Designing a nanobody against an MmcQ/YjbR family protein

The target was an MmcQ/YjbR family DNA-binding protein from Pseudomonadota.

Target sequence: MTPKQVEAAALALPGAALSIQWGDDRVYKVGGKMFAAMGAGKAPALSFKVGEVAFEMLIEREGVIPAPYLARAKWVQLTTLKAMDAVEIRERLGEAHRLVVEKLPKKLRPA

Starting nanobody: EVQLVESGGGLVQPGRSLTLSCAASGFTIRDAQMGWYRQAPGKQRELVAAIIGDDTDYADSVKGRFTISRDNAKNSIYLQMNSLRPEDTALYYCAARLGLFAPKEYWGQGTQVTVSS

Structure prediction before any mutation:
Amino acid sequence: MTPKQVEAAALALPGAALSIQWGDDRVYKVGGKMFAAMGAGKAPALSFKVGEVAFEMLIEREGVIPAPYLARAKWVQLTTLKAMDAVEIRERLGEAHRLVVEKLPKKLRPA
Amino acid sequence: EVQLVESGGGLVQPGRSLTLSCAASGFTIRDAQMGWYRQAPGKQRELVAAIIGDDTDYADSVKGRFTISRDNAKNSIYLQMNSLRPEDTALYYCAARLGLFAPKEYWGQGTQVTVSS
Repeated sequence: MTPKQVEAAALALPGAALSIQWGDDRVYKVGGKMFAAMGAGKAPALSFKVGEVAFEMLIEREGVIPAPYLARAKWVQLTTLKAMDAVEIRERLGEAHRLVVEKLPKKLRPA
Repeated sequence: EVQLVESGGGLVQPGRSLTLSCAASGFTIRDAQMGWYRQAPGKQRELVAAIIGDDTDYADSVKGRFTISRDNAKNSIYLQMNSLRPEDTALYYCAARLGLFAPKEYWGQGTQVTVSS
């Protein structure tokens, strides 16, 4: 999956918005809260929120680490987009979005 | 050159308060993820508090007692430590990353906090 395809998949989710933060980091938000983020460049890393069980399983995989500063919030980082296939990346982005949306106040949830 | 300088540590009695400061130079803290770590003798270094954009996160052991804050004008972060306990005794470190995906973590030298009668 290319960085452009990853971004398109993230922004296709209901209410998703891009925010450029911390220099060139591409941060994907819903209801003002981030659910995923990707580095700049041709071979960026990708971070996203996961469930507690998924966190423990995913960090055992090659190329998947606890996200720096975000591990307690159950975020993982793919050190390369090749660490996970395209189908799974799309599923994980959708799940990250869902996890964040369900904690939003009802009025801030996308329609 | 990136530098982080902690201050404010000391010896205090249980139940008292301290404020730690971390002065940053060589970068603008608005553009960084920053946090406080601590390491007690014989223990692994642990994250105490982090500030990432507008979000904060705390270790369960300090929630409700410790507050991280940022002052962009002074290019500094702070850790307000209330209701201190003997188990809070540790060397406290300031840390920074200059982006979510920056490979390098910068560390200060640490400031000692000792909580004892």

The site combined target strand residues, including D25, K33, M34, A37, M38, S47 and Q77, with loop residues such as W22, Y69, L70 and R72. Numbering runs sequentially along each chain, not by an antibody scheme. None of these binders was made or tested; all structures and outcomes were computed. Each step edited the best design so far, called the parent.

1. R97F/L98I changed the binder's CDR3, where R97 lay against target P68 and Y69 and L98 grazed W22. Once these edits were introduced, predicted binding was about as before, so the parent stayed. F97 kept only Y69 and I98 settled against W22; gains and losses across the interface may have cancelled.

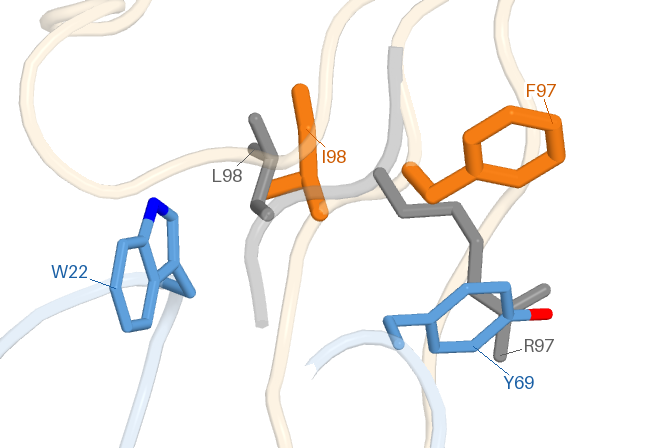
R97F/L98I near target W22 and Y69, with the old binder laid onto the new pose, old side chains gray, new ones orange and target residues blue. Here and below, any dashes link polar atoms that lie close in one sampled model; the text counts only contacts that most of the models share.

2. D57S removed a CDR2 carboxylate that formed a salt bridge with target R72. All told, the variant was predicted to bind much like the parent and was not kept. S57 only brushed Y69 and R72, suggesting that the bridge was dispensable in this parent.

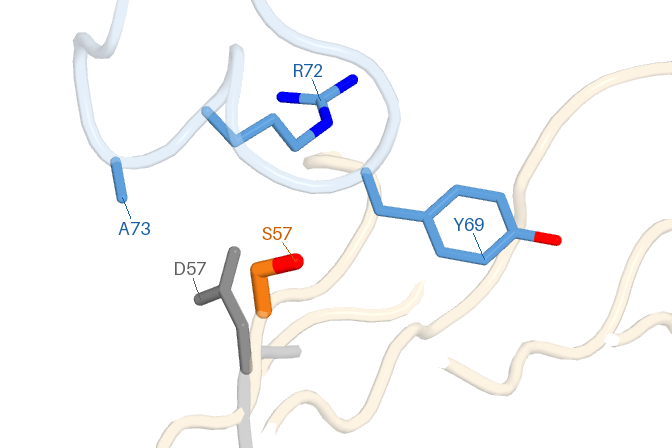
D57S beside target Y69, R72 and A73.

3. I52V shortened a CDR2 side chain touching target W22, Y69 and L70. The change left predicted affinity about level and was set aside. V52 met W22, M34 and L70, apparently trading one hydrophobic contact for another.

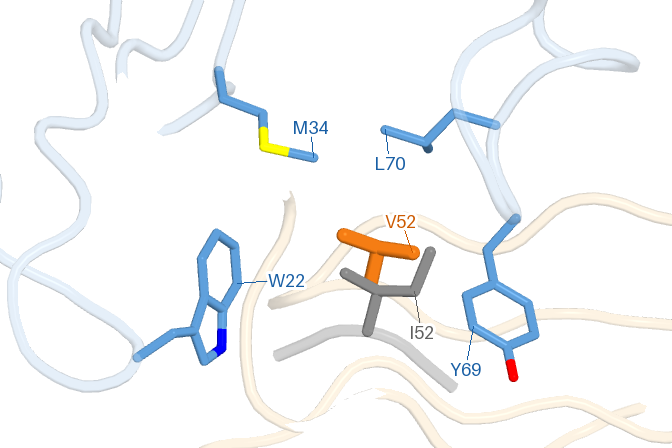
I52V among target W22, M34, Y69 and L70.

4. D57S/F101V removed the bridge to target R72 and a CDR3 ring that lay across target D25, A37, M38, G39, A45, L46, S47 and Q77. With these edits, the nanobody became a weaker predicted binder. It could not be placed reliably. Since D57S alone was neutral, losing the broad aromatic ring was the likely cause.

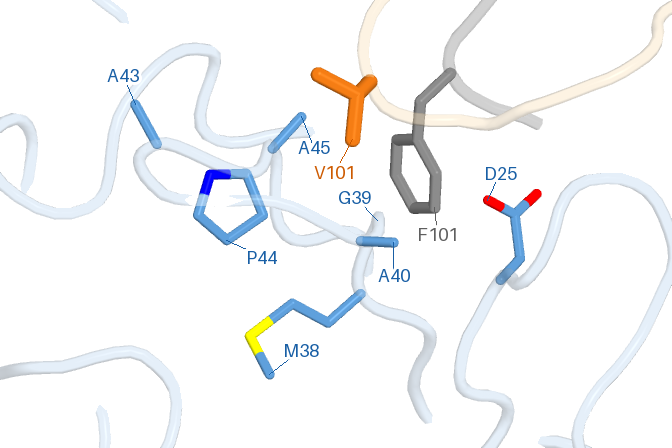
F101V near target D25, M38, G39 and A45.

5. A59Y enlarged a CDR2 residue that just reached target R72. Overall, the variant bound about equally in the model and was dropped. Y59 rested against R72, but the added contact brought no evident benefit.

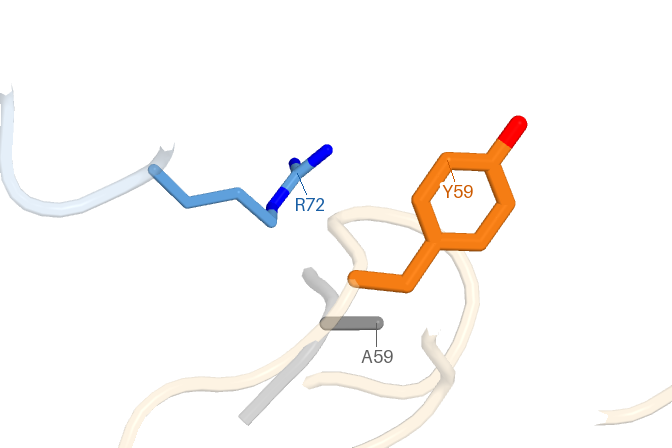
A59Y beside target R72.

6. A59Q/G99I altered two light contacts, binder A59 with target R72 and CDR3 residue G99 with target W22 and D25. The change decreased predicted affinity. No dependable pose emerged. A branched residue may have strained the loop at position 99, although neither edit was tried alone.

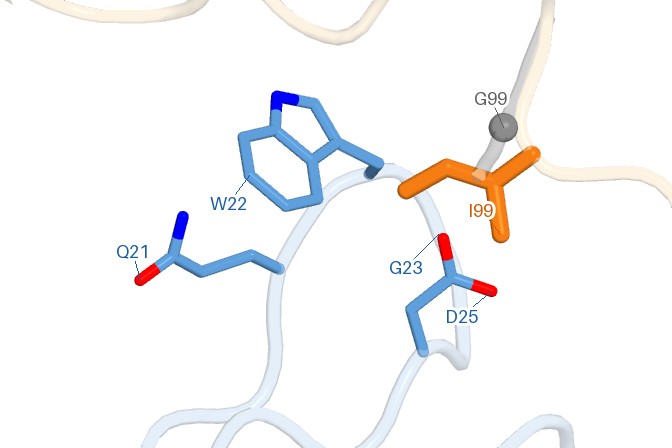
G99I laid onto the earlier design's pose, near target Q21, W22, G23 and D25.

7. Q33W/L100R replaced CDR1 residue Q33, which touched target W22 and Y69, and CDR3 residue L100, which touched W22 and made a backbone hydrogen bond to D25. Once both were introduced, predicted binding weakened. The pose was uncertain; either tryptophan's bulk or arginine's charge might have suited this aromatic patch poorly.

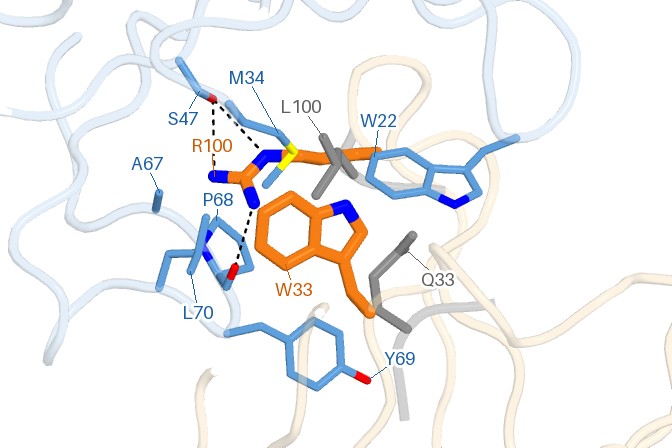
Q33W/L100R near target W22, M34, Y69 and L70.

8. R30S trimmed a CDR1 arginine that skimmed target W22. All told, the variant was expected to bind about the same, and the parent stayed. S30 also only skimmed W22, consistent with a peripheral position.

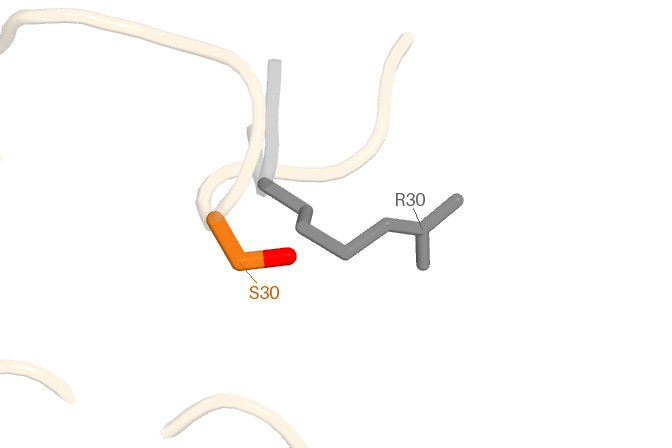
R30S, with no target residue close enough to be drawn.

9. I52Q/A59R put polar residues where binder I52 met target W22, Y69 and L70 and A59 grazed R72. The change hardly altered computed affinity and was not retained. Q52 touched M34, Y69 and L70 faintly, and R59 found no steady partner. These thinner contacts did not explain the tolerance.

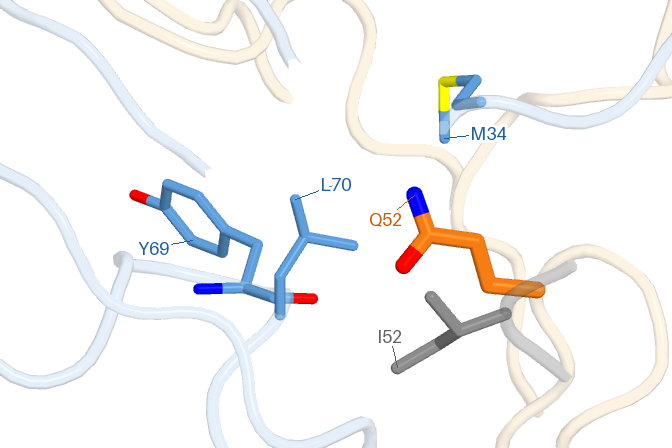
I52Q near target M34, Y69 and L70, with the old binder laid onto the new pose.

10. G99K/F101L replaced the binder's glycine near target W22 and D25 and its ring on the target's strands. With this pair, the nanobody became a weaker binder in the prediction. No reliable placement resulted. Lost loop flexibility, lost aromatic surface or both could have been responsible.

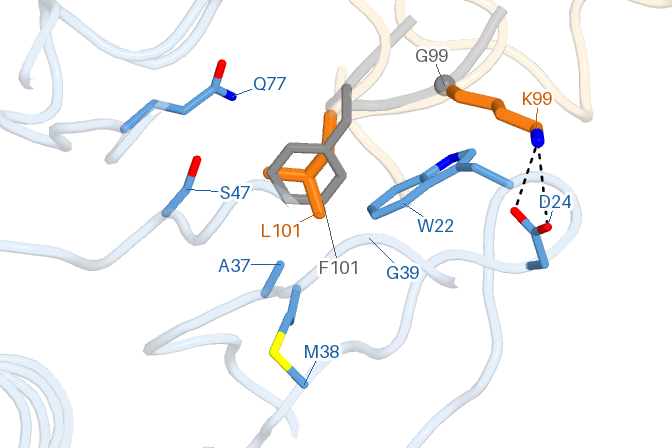
G99K/F101L near target W22, A37, M38, S47 and Q77.

11. R30S/Q33I changed CDR1, where R30 grazed target W22 and Q33 lay against W22 and Y69. All told, the variant was predicted to bind far more strongly and became the parent. I33 kept both aromatic partners, binder L47 and A50 gained contact with Y69, and L47 added a backbone hydrogen bond to R72. Because R30S alone was neutral, Q33I probably drove the gain, its compact hydrocarbon suiting the rings better than an amide.

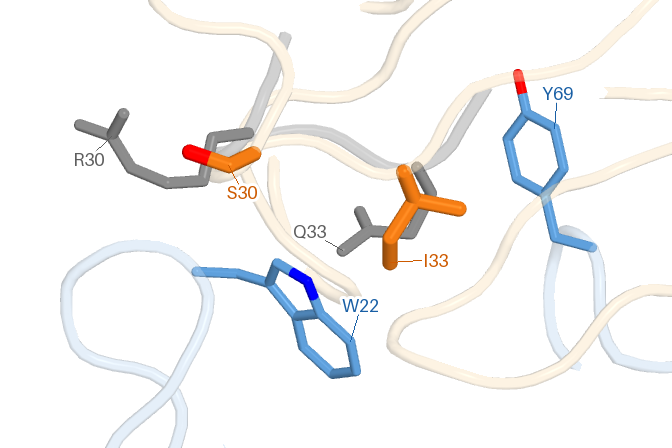
R30S/Q33I with target W22 and Y69.

12. D57S again removed the aspartate, which in this parent both leaned on target R72 and formed a salt bridge with it. The change decreased predicted affinity. S57 merely grazed Y69, and binder Y58 lost its backbone hydrogen bond to R72. That bond had survived in step 2, which may explain the difference.

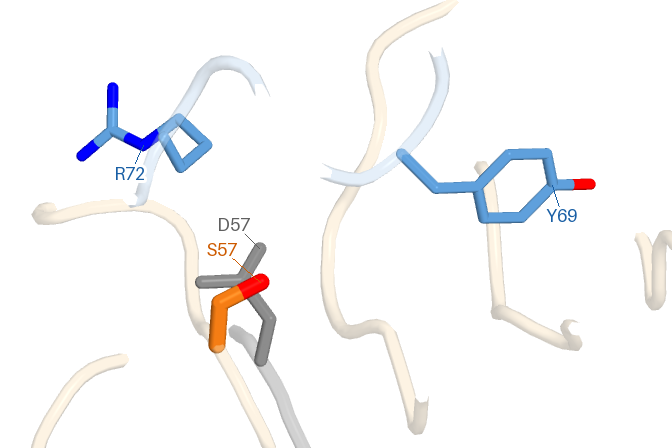
D57S beside target Y69 and R72.

13. F101N put a small amide in place of the binder's ring on the surface around target A37, M38 and S47. Once it was introduced, predicted binding became far weaker. N101 hydrogen-bonded to S47, Q77 and the A37 backbone, and still touched M38, G39 and A45. Those bonds probably could not repay the cost of dehydrating an amide and losing aromatic packing.

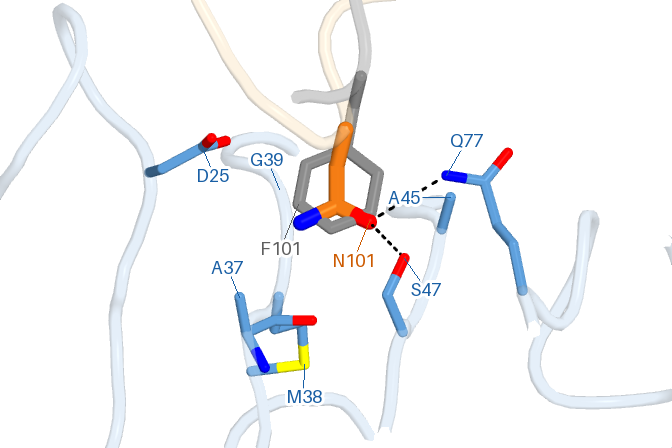
F101N among target A37, M38, G39, A45, S47 and Q77.

14. I52S shrank the CDR2 side chain resting on target W22 and L70. Overall, the variant was computed to bind far more weakly. It had no trustworthy pose. As valine and glutamine were tolerated in the earlier parent, serine may have been too small, rather than simply too polar.

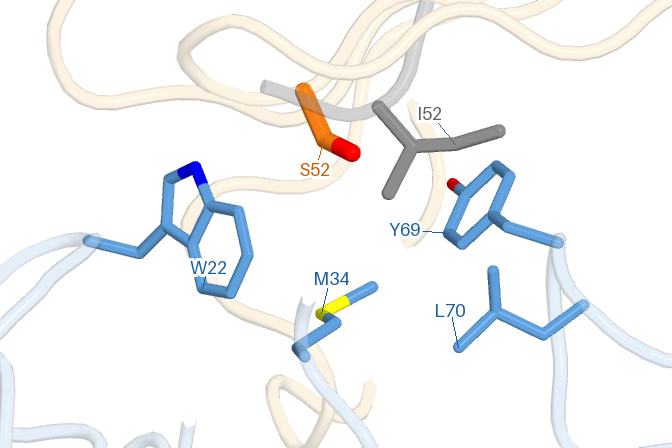
I52S near target W22, M34, Y69 and L70.

15. E105D shortened a CDR3 acid that touched and hydrogen-bonded to target Y69. The change increased predicted affinity and was carried forward. D105 made the same contacts, so these did not explain the gain; a shorter side chain may have cost less to immobilize.

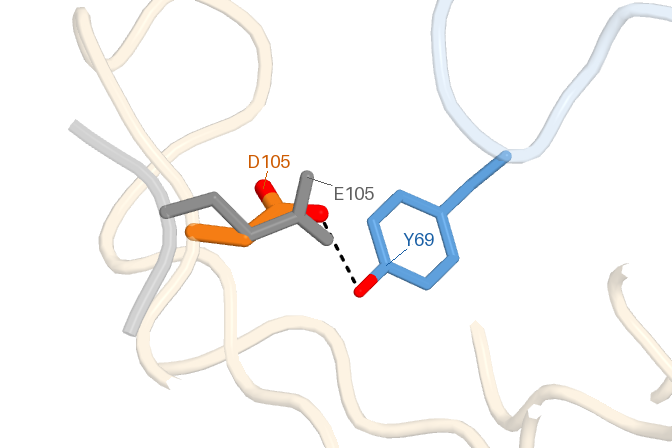
E105D beside target Y69.

16. I52V/D57S altered CDR2, where I52 touched target W22 and L70 and D57 paired with R72. Once both were introduced, the nanobody became a tighter predicted binder and the new parent. V52 added M34, and S57 lay against R72 and A73. Binder framework residue E46 gained a salt bridge to R72, while binder A59 met R72 and A95 met Y69. Binder Y58 lost its bond to R72, and F101 its contact with L46. Neither edit had helped alone in earlier parents, so together they may have let the interface resettle.

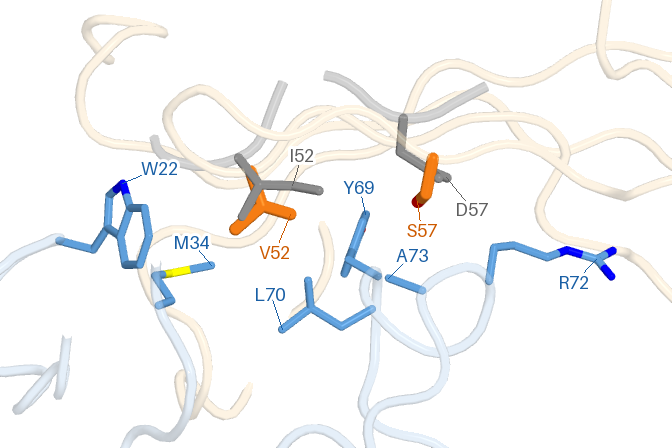
I52V/D57S with target W22, M34, Y69, L70, R72 and A73.

17. R97L/G99R changed binder R97, against target P68 and Y69, and G99, lightly touching W22 and D25. All told, the variant was predicted to bind far more weakly. L97 kept only Y69, and R99 lay on W22. Losing P68 had been tolerated in step 1, which cast suspicion on replacing the glycine, without isolating it.

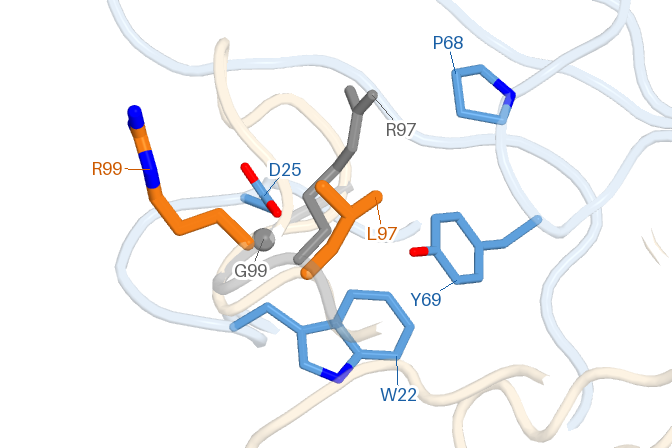
R97L/G99R near target W22, D25, P68 and Y69.

18. G35L/A96L enlarged CDR1 residue G35, which grazed target Y69, and CDR3 residue A96, whose backbone hydrogen-bonded to it. The change sharply decreased predicted affinity. L35 touched Y69 and binder R97 hydrogen-bonded to it, but L96 had no steady contact. Binder Y37 lost Y69, and E46 and L47 lost their bonds to R72. The extra bulk probably disturbed the fit around Y69.

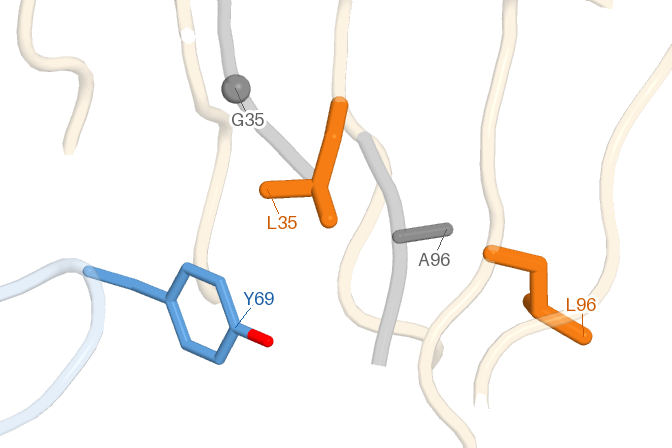
G35L/A96L around target Y69.

The best design came from step 16 and carried R30S/Q33I/I52V/D57S/E105D. It was predicted to bind far better than the start, with a confidently modelled interface.

Final sequence: EVQLVESGGGLVQPGRSLTLSCAASGFTISDAIMGWYRQAPGKQRELVAAIVGDDTSYADSVKGRFTISRDNAKNSIYLQMNSLRPEDTALYYCAARLGLFAPKDYWGQGTQVTVSS

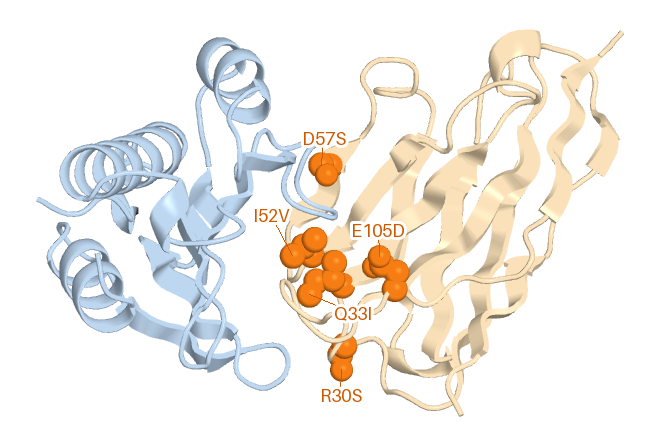
The final complex, with the target pale blue, the binder pale orange and side chains differing from the start as orange spheres.

The predictions favored compact hydrophobic residues at binder positions 33 and 52, against target W22, Y69 and L70, and phenylalanine at 101 across the strands. Target Y69 was best accommodated with aspartate at binder 105 and small residues at 35 and 96. Binder acids D55 and E46 paired with target K33 and R72, while serine at 57 was favored only alongside V52 in the improved parent. The predictions argued against shrinking F101 and against serine at 52. On the less certain evidence of paired edits, they also disfavored replacing G99, combining W33 with R100, and crowding target Y69.